User: The target is bacterial thioredoxin: MVKQVTDATFASETKNGVVLIDFWAPWCGPCRIQGPILDELAAEMGDKVTIAKVDVDQNPATASKFGIMSIPTLMVKKDDKVVETLVGVHRKEQLASILEKYL

The starting design is a 71-residue minibinder: QPPSPDSYPRPGVEIRRLAKNGKKEEAIALARSWIRRLERGNDPEFMYMSDEDIEGLAESLRRLLREVEAQ

Predicted structure:
């Protein structure tokens, strides 16, 4: 399942393993397209990866920490290191391929 | 890479950065500038945003402006 993470839970929920984070907001049309894609990706990859979403209006500290200038922005972390930053809507197959590189 | 029809700007990050760094008046000016552009509805930068999404962004920035002004 895709996790909803907050400013308070981001560090603990995203520090281990391969993590994909979606920075989004409800007013963002492309973010609404990206969301279902991530639901499918989470179902496909199971517990190999953590998939998380951060609402940037509700959680401004996290978005500011990573300098999120546009949304959706997808960020991949491996063992607490940012390894990819992807601006815009990305397809499930592309995201799966990217995540596999870090498994 | 296609241009940004698949991503929207998020000016709140710079507005918050300015406010955090003691540049409150600059943060207010930036927020007001964005809100005016969104309310006018004819800026080419917003051509891929629906009216509802433009209003959603504007409302997000109005809330941020009120926060900055109160500090």
């Amino acid at each position: 399942m895709v996790k909803q993470v907050t400013d308070a839970t981001f560090a603990s929920e995203t520090k281990n393993g391969v993590v994909l984070i979606d920075f989004w907001a409800p007013w963002c049309g492309p973010c609404r397209i990206q969301g279902p894609i991530l639901d499918e990706l989470a179902a496909e990859m199971g517990d190999k990866v953590t998939i998380a979403k951060v609402d940037v209006d509700q959680n401004p500290a996290t978005a500011s920490k990573f300098g999120i200038m546009s949304i959706p922005t997808l960020m991949v972390k491996k063992d607490d290191k940012v390894v990819e930053t992807l601006v815009g809507v990305h397809r499930k197959e592309q995201l799966a391929s990217i995540l596999e590189k870090y498994l | 890479q296609p241009p940004s029809p698949d991503s929207y700007p998020r000016p709140g990050v710079e507005i918050r950065r300015l406010a955090k760094n003691g540049k409150k008046e600059e943060a207010i000016a930036l927020a007001r500038s964005w809100i005016r552009r969104l309310e006018r509805g004819n800026d080419p930068e917003f051509m891929y945003m629906s009216d509802e999404d433009i209003e959603g962004l504007a409302e997000s920035l109005r809330r941020l402006l009120r926060e900055v002004e109160a500090q």

How does it sit?

Model: Structures and effects on binding here all come from computed models, with nothing measured. A binder loop runs along the target, with Asp6, Tyr8 and Arg10 making hydrogen bonds to target Val89, Ile71 and Met69, respectively. The binder's first helix touches target Pro60, Ser64 and Met69, and its third meets target Trp27, Arg32 and Asp57. This design is the initial reference.

User: Would Asp6 to Ala, Leu57 to Tyr and Ser60 to Asn likely compromise the binder's hold?

Model: Yes, severely, in the prediction. No reliable pose emerges. The original residues touch target Val89, Trp27 and Asp57, respectively, and the mutations' effects cannot be separated.

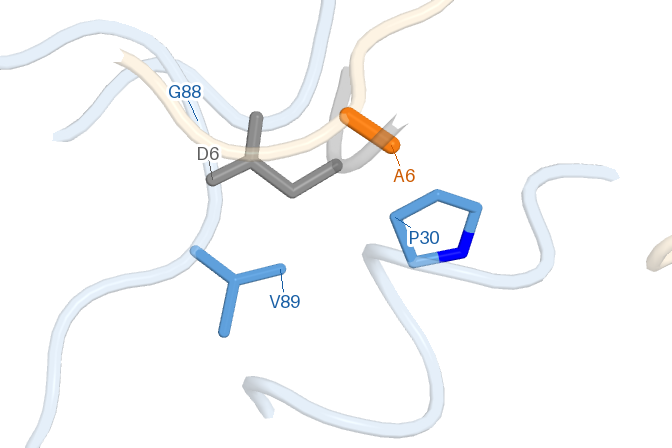
Asp6 to Ala near target Gly88 and Val89, with the old side chain gray, the new orange and target residues blue. Dashes in these pictures mark polar contacts in a single prediction; the text follows the consensus of the predictions, so the two can differ.

User: Does Pro9 to Ala weaken or strengthen the grip?

Model: The predicted grip is far weaker, with no dependable pose. Pro9 only grazes the target, so its rigid ring may serve to shape the binding loop.

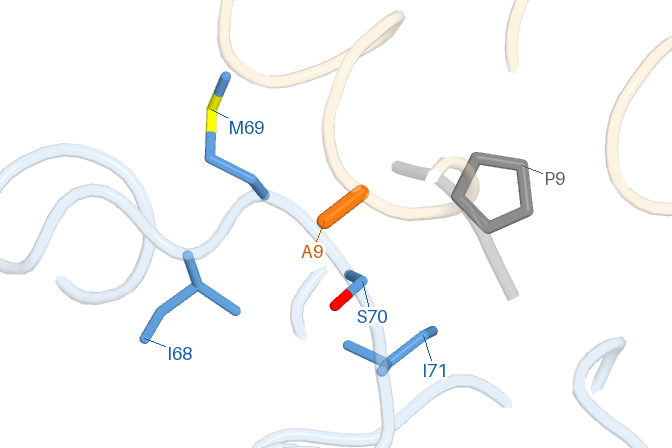
Pro9 to Ala, overlaid on the reference pose, near target Met69 and Ser70.

User: With Gly56 to Met, is binding tightened or loosened?

Model: Greatly loosened, by the look of the model. Methionine rests against target Trp27, which glycine hardly reaches. That gain doesn't explain the result, though space may be tight.

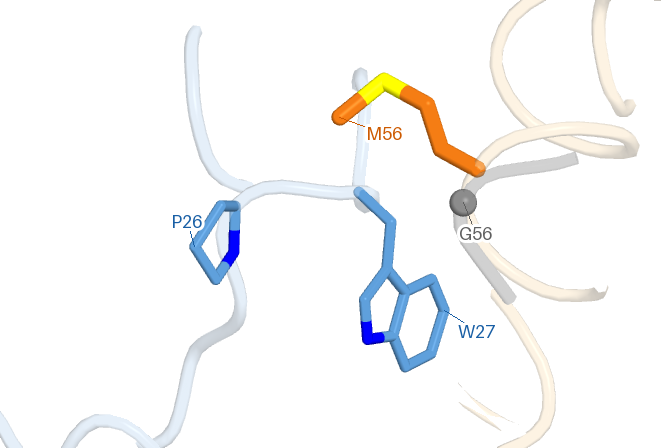
Gly56 to Met beside target Pro26 and Trp27.

User: True or false: Asp6 to Ser, Arg10 to Met and Leu57 to Lys would favor binding.

Model: False; they are predicted to disfavor it strongly. Met10 touches more of the target, but positions 6 and 10 lose hydrogen bonds to the backbone of target Val89 and Val56. Lys57 still meets target Trp27.

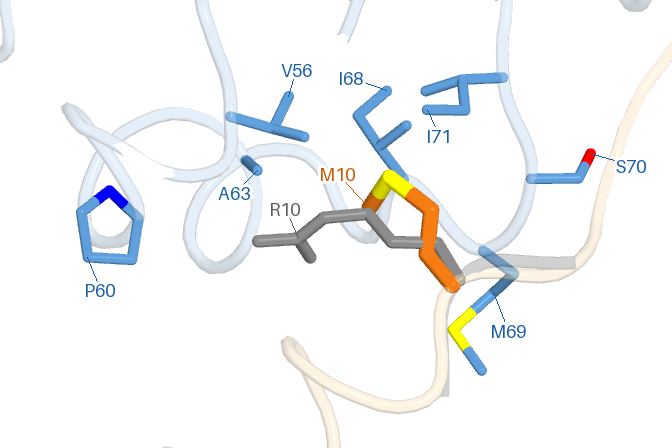
Arg10 to Met among target Val56, Ile68, Met69 and Ile71.

User: Does Arg16 to Tyr strengthen binding?

Model: Yes, greatly, as modelled, and this variant becomes the reference. Arginine touches only target Pro60, while tyrosine also covers Ala61 and Ser64. Its flat ring may settle the helix, since binder Arg17 gains hydrogen bonds to target Ser64.

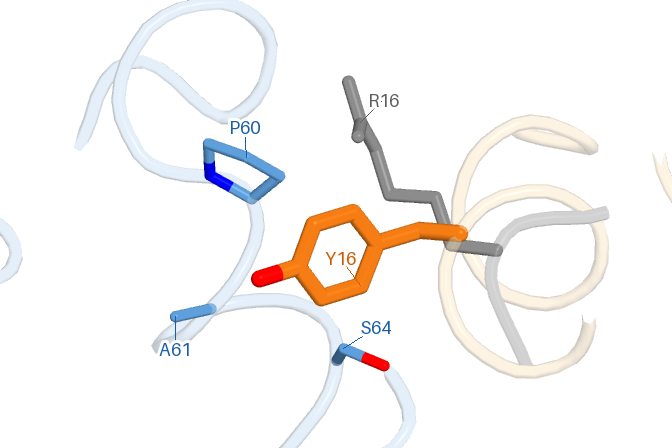
Arg16 to Tyr beside target Pro60, Ala61 and Ser64.

User: Would Tyr8 to Arg, Val13 to Leu and Asp53 to Gln compromise the hold?

Model: Very likely, and badly; the model finds no convincing pose. The variant removes both an aromatic ring lying across target Trp27 to Pro30 and the charge that pairs with target Arg32. Leucine might also crowd target Met69.

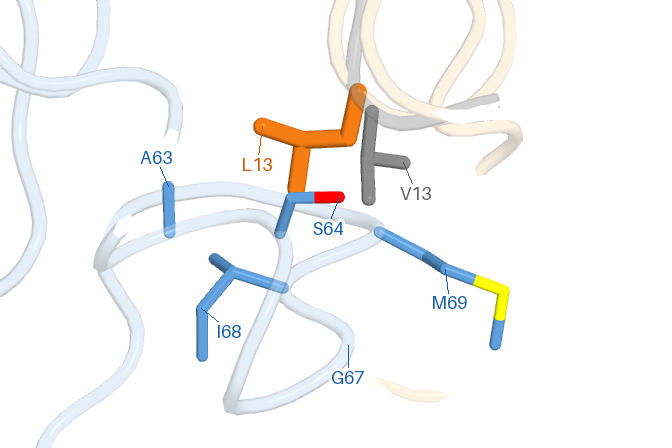
Val13 to Leu, overlaid on the reference pose, near target Ser64, Ile68 and Met69.

User: Do Arg10 to Tyr, Trp34 to Thr and Leu57 to Met weaken or strengthen the grip?

Model: They strengthen the predicted grip, and all three enter the reference. Tyr10 keeps arginine's hydrogen bonds and adds packing against target Trp27 and Ile71, a plausible but unisolated cause. Met57 touches target Trp27 as leucine does, and position 34 makes no lasting contact.

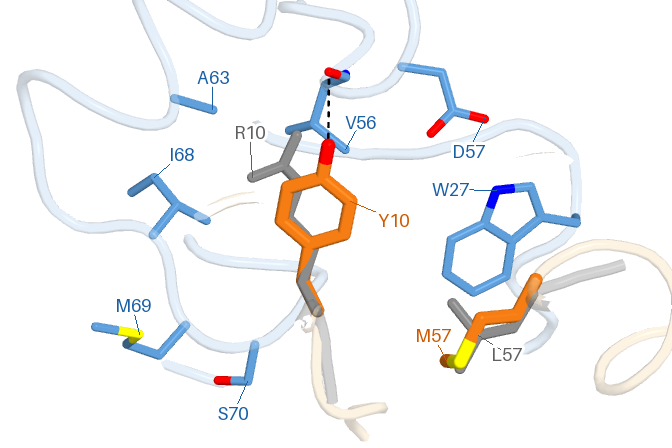
Arg10 to Tyr and Leu57 to Met near target Trp27, Val56 and Met69.

User: With Ser7 to Asp and Tyr16 back to Arg, is binding tightened or loosened?

Model: Tightened, in the model, so both join the reference. Where serine only brushes the target, Asp7 hydrogen-bonds to target Ser70 and rests on Val87. Binder Tyr8 and Tyr10 also gain hydrogen bonds, to target Ser70 and Asp57. These gains may outweigh Arg16 shrinking back to target Pro60 alone.

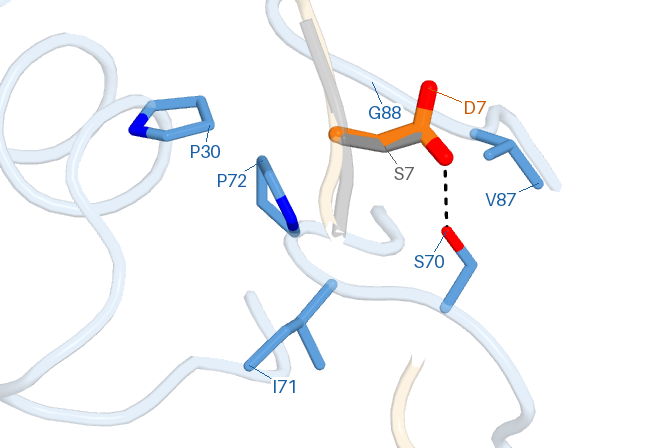
Ser7 to Asp near target Ser70 and Val87.

User: True or false: Asp6 to Leu, Pro9 to His and Asp53 to Ile would favor binding.

Model: False; predicted binding falls sharply, leaving no trustworthy pose. Losing the proline could suffice, but the salt bridge to target Arg32 goes too.

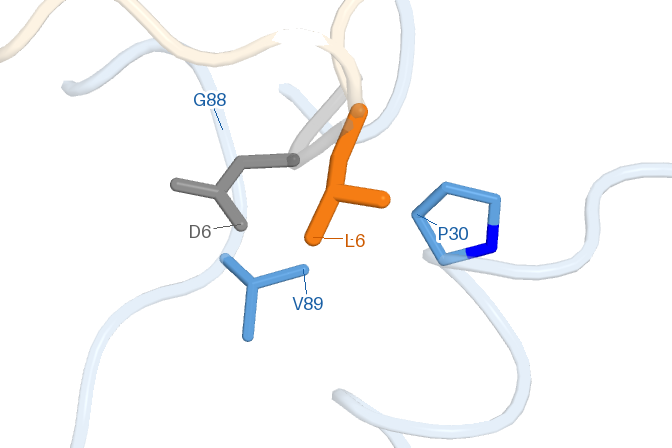
Asp6 to Leu near target Gly88 and Val89.

User: Do Tyr8 to Gln, Asp53 to Lys and Ser60 to Asp strengthen binding?

Model: No, modelled binding gets far weaker and the pose is uncertain. Besides the lost ring, like charges may be responsible: Lys53 would face target Arg32, and Asp60 would face target Asp57.

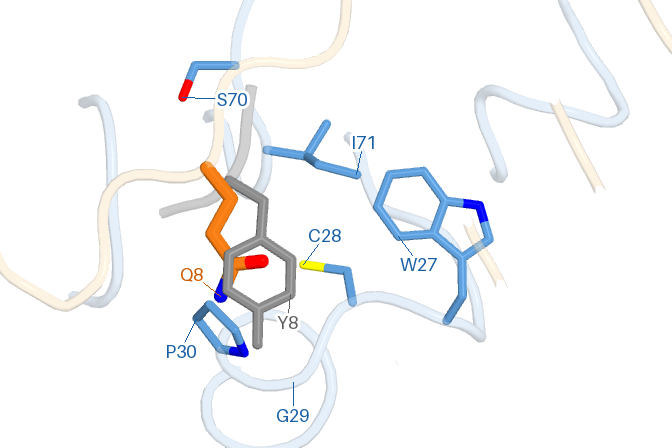
Tyr8 to Gln, overlaid on the reference pose, near target Trp27 to Pro30.

User: Would Pro5 to Ile, Tyr8 to Gln and Gly56 to Arg compromise the hold?

Model: Yes, a large loss is expected. Gln8 keeps its backbone bonds but no longer covers target Cys28, Gly29 and Pro30. Arg56 brings positive charge close to target Arg32, while position 5 stays peripheral.

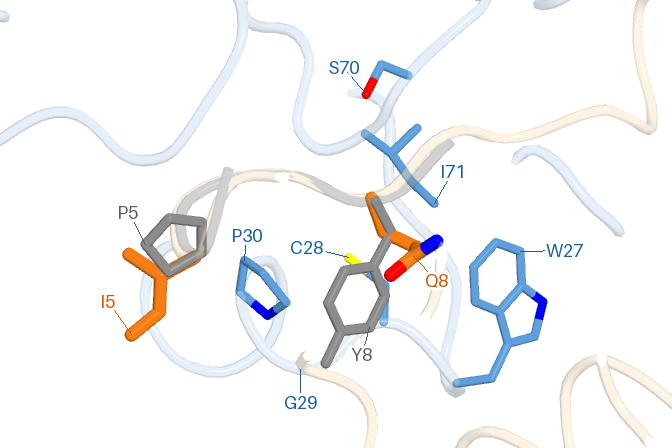
Tyr8 to Gln and Pro5 to Ile near target Trp27 to Pro30.

User: Does Asp6 to Leu alone weaken or strengthen the grip?

Model: It weakens the computed grip. The backbone bond to target Val89 survives, so the contacts offer no explanation.

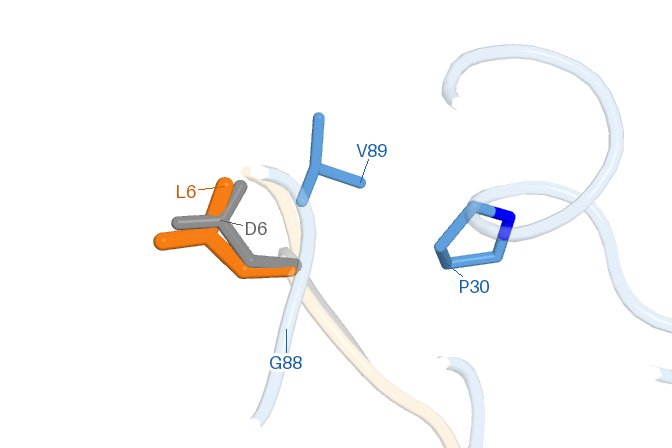
Asp6 to Leu beside target Pro30, Gly88 and Val89.

User: With Asp53 to Met, is binding tightened or loosened?

Model: Much loosened, the prediction suggests. Methionine still touches target Trp27 but loses the hydrogen bond to target Gly29 and the salt bridge to Arg32. Binder Glu52 takes up that arginine, apparently without making up the loss.

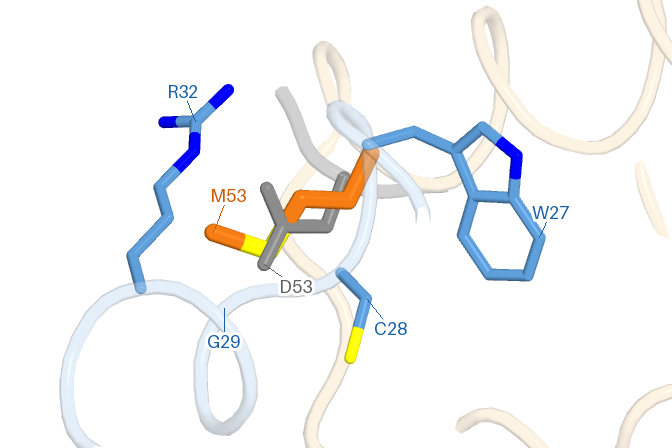
Asp53 to Met near target Trp27, Gly29 and Arg32.

User: True or false: Asp6 to Gln, Asp7 to Asn and Met49 to Leu would favor binding.

Model: False; they are expected to disfavor it. Gln6 adds packing on target Val89, Asn7 keeps aspartate's contacts, and Leu49 loses only a glancing touch on target Trp27, so the cause is unclear.

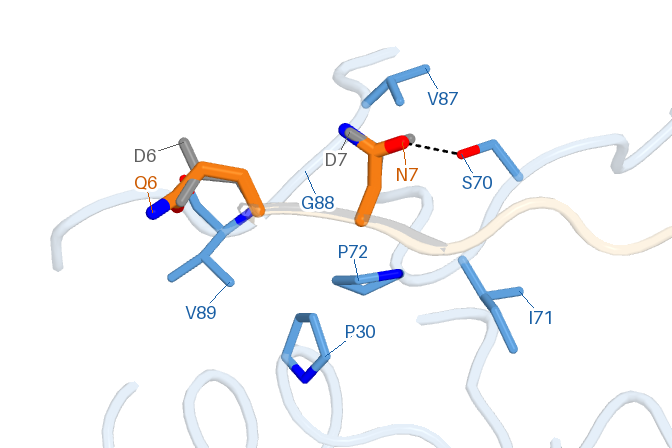
Asp7 to Asn and Asp6 to Gln near target Ser70, Val87 and Val89.

User: Do Asp7 to Gln and Gly12 to His strengthen binding?

Model: No, predicted binding stays about the same, and the reference stands. Gln7 keeps the contacts with target Ser70 and Val87, while His12 merely skims target Trp27 and Asp57.

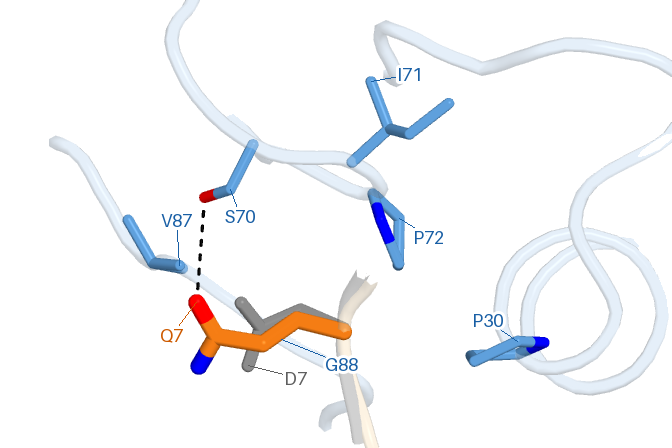
Asp7 to Gln near target Ser70 and Val87.

User: Would Asp7 to Asn and Arg63 to Tyr compromise the hold?

Model: Unlikely; the modelled hold is about equal, and neither is kept. Asn7 still bonds to target Ser70, suggesting that position 7 needs no charge. Position 63 gives up only a faint contact with target Asp57.

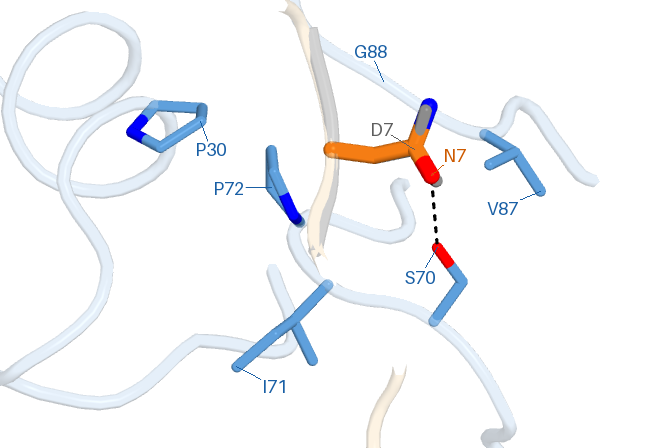
Asp7 to Asn beside target Ser70 and Val87.

User: Do Asp53 to Val and Met57 to Leu weaken or strengthen the grip?

Model: They greatly weaken the predicted grip, with no settled pose. Leu57 works in earlier references, so suspicion falls on valine, which cannot pair with target Arg32.

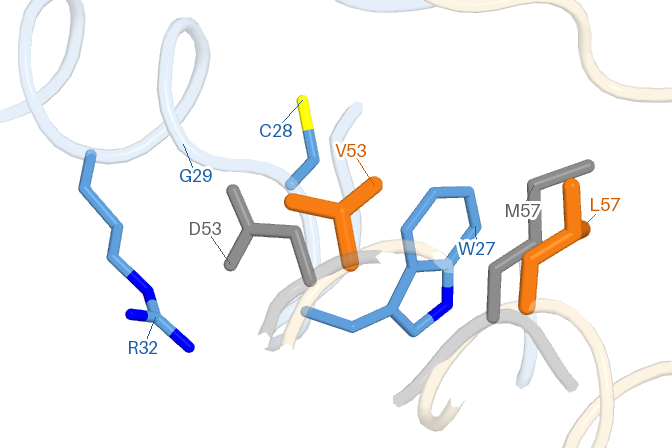
Asp53 to Val and Met57 to Leu near target Trp27 and Arg32.

User: With Tyr10 to Met, is binding tightened or loosened?

Model: Loosened, in the model. Methionine gains packing on target Ile68 and Met69 but loses Trp27 and the hydrogen bonds to Val56, Asp57 and Met69. This site seems to reward polar bonding alongside bulk.

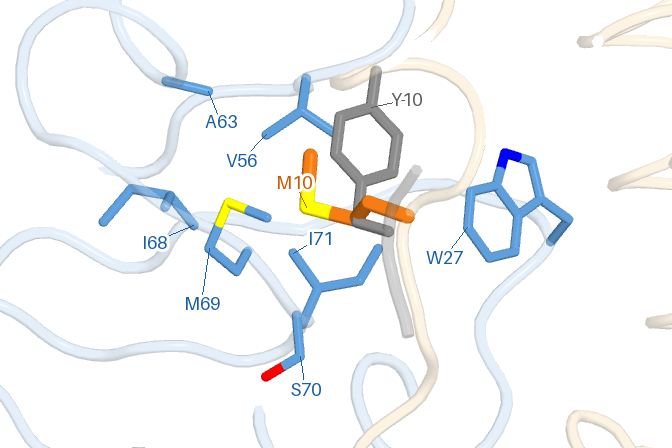
Tyr10 to Met among target Trp27, Val56, Met69 and Ile71.

User: True or false: Asp6 to Tyr and Tyr8 to Glu would favor binding.

Model: False; predicted binding weakens. Both keep their backbone bonds, and Glu8 adds a hydrogen bond to target Gly29, but it loses the ring's packing on target Trp27. Either mutation could contribute.

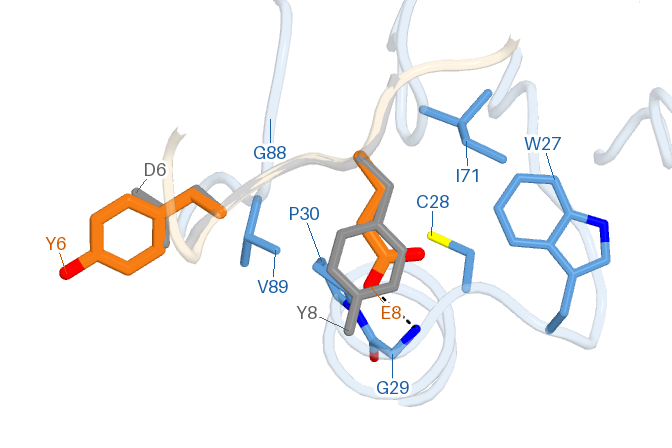
Tyr8 to Glu and Asp6 to Tyr near target Trp27, Gly29 and Val89.

User: Which design is best overall?

Model: The one carrying Ser7 to Asp, Arg10 to Tyr, Trp34 to Thr and Leu57 to Met. It is predicted to bind far better than the start, with a confidently modelled interface.

Its sequence is: QPPSPDDYPYPGVEIRRLAKNGKKEEAIALARSTIRRLERGNDPEFMYMSDEDIEGMAESLRRLLREVEAQ

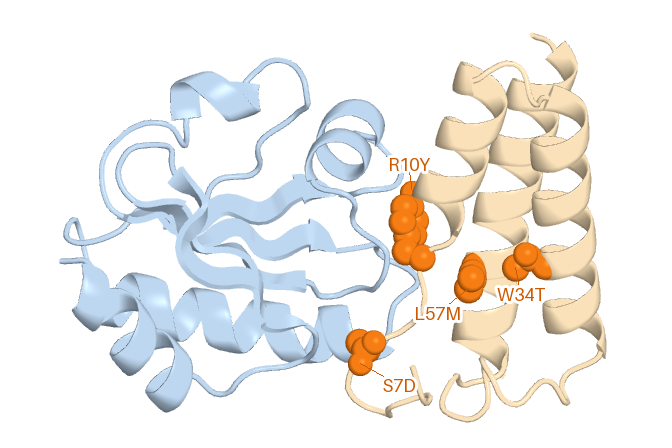
The final complex, with the target pale blue, the binder pale orange and side chains that differ from the start as orange spheres.

User: What does this target want from a binder?

Model: The predictions favor a loop bonded to the backbone of target Met69, Ile71 and Val89, with Asp6 and Pro9 retained. Binder position 7 suits a polar side chain that reaches target Ser70, whether Asp, Asn or Gln. Tyrosine is favored at 10 and apparently at 8, though Tyr8 is never changed alone. Both rings touch target Trp27.

On the helices, the models favor Asp53 against target Gly29 and Arg32, Met or Leu at 57 against target Trp27, and Ser60 bonding to target Asp57. Val13 rests on target Met69. Tyr16 helps in an earlier reference, although the best design has arginine.

The predictions argue against bulk at binder position 56, replacing Asp53, positive charge near target Arg32, and trading hydrogen bonds for extra hydrophobic contact.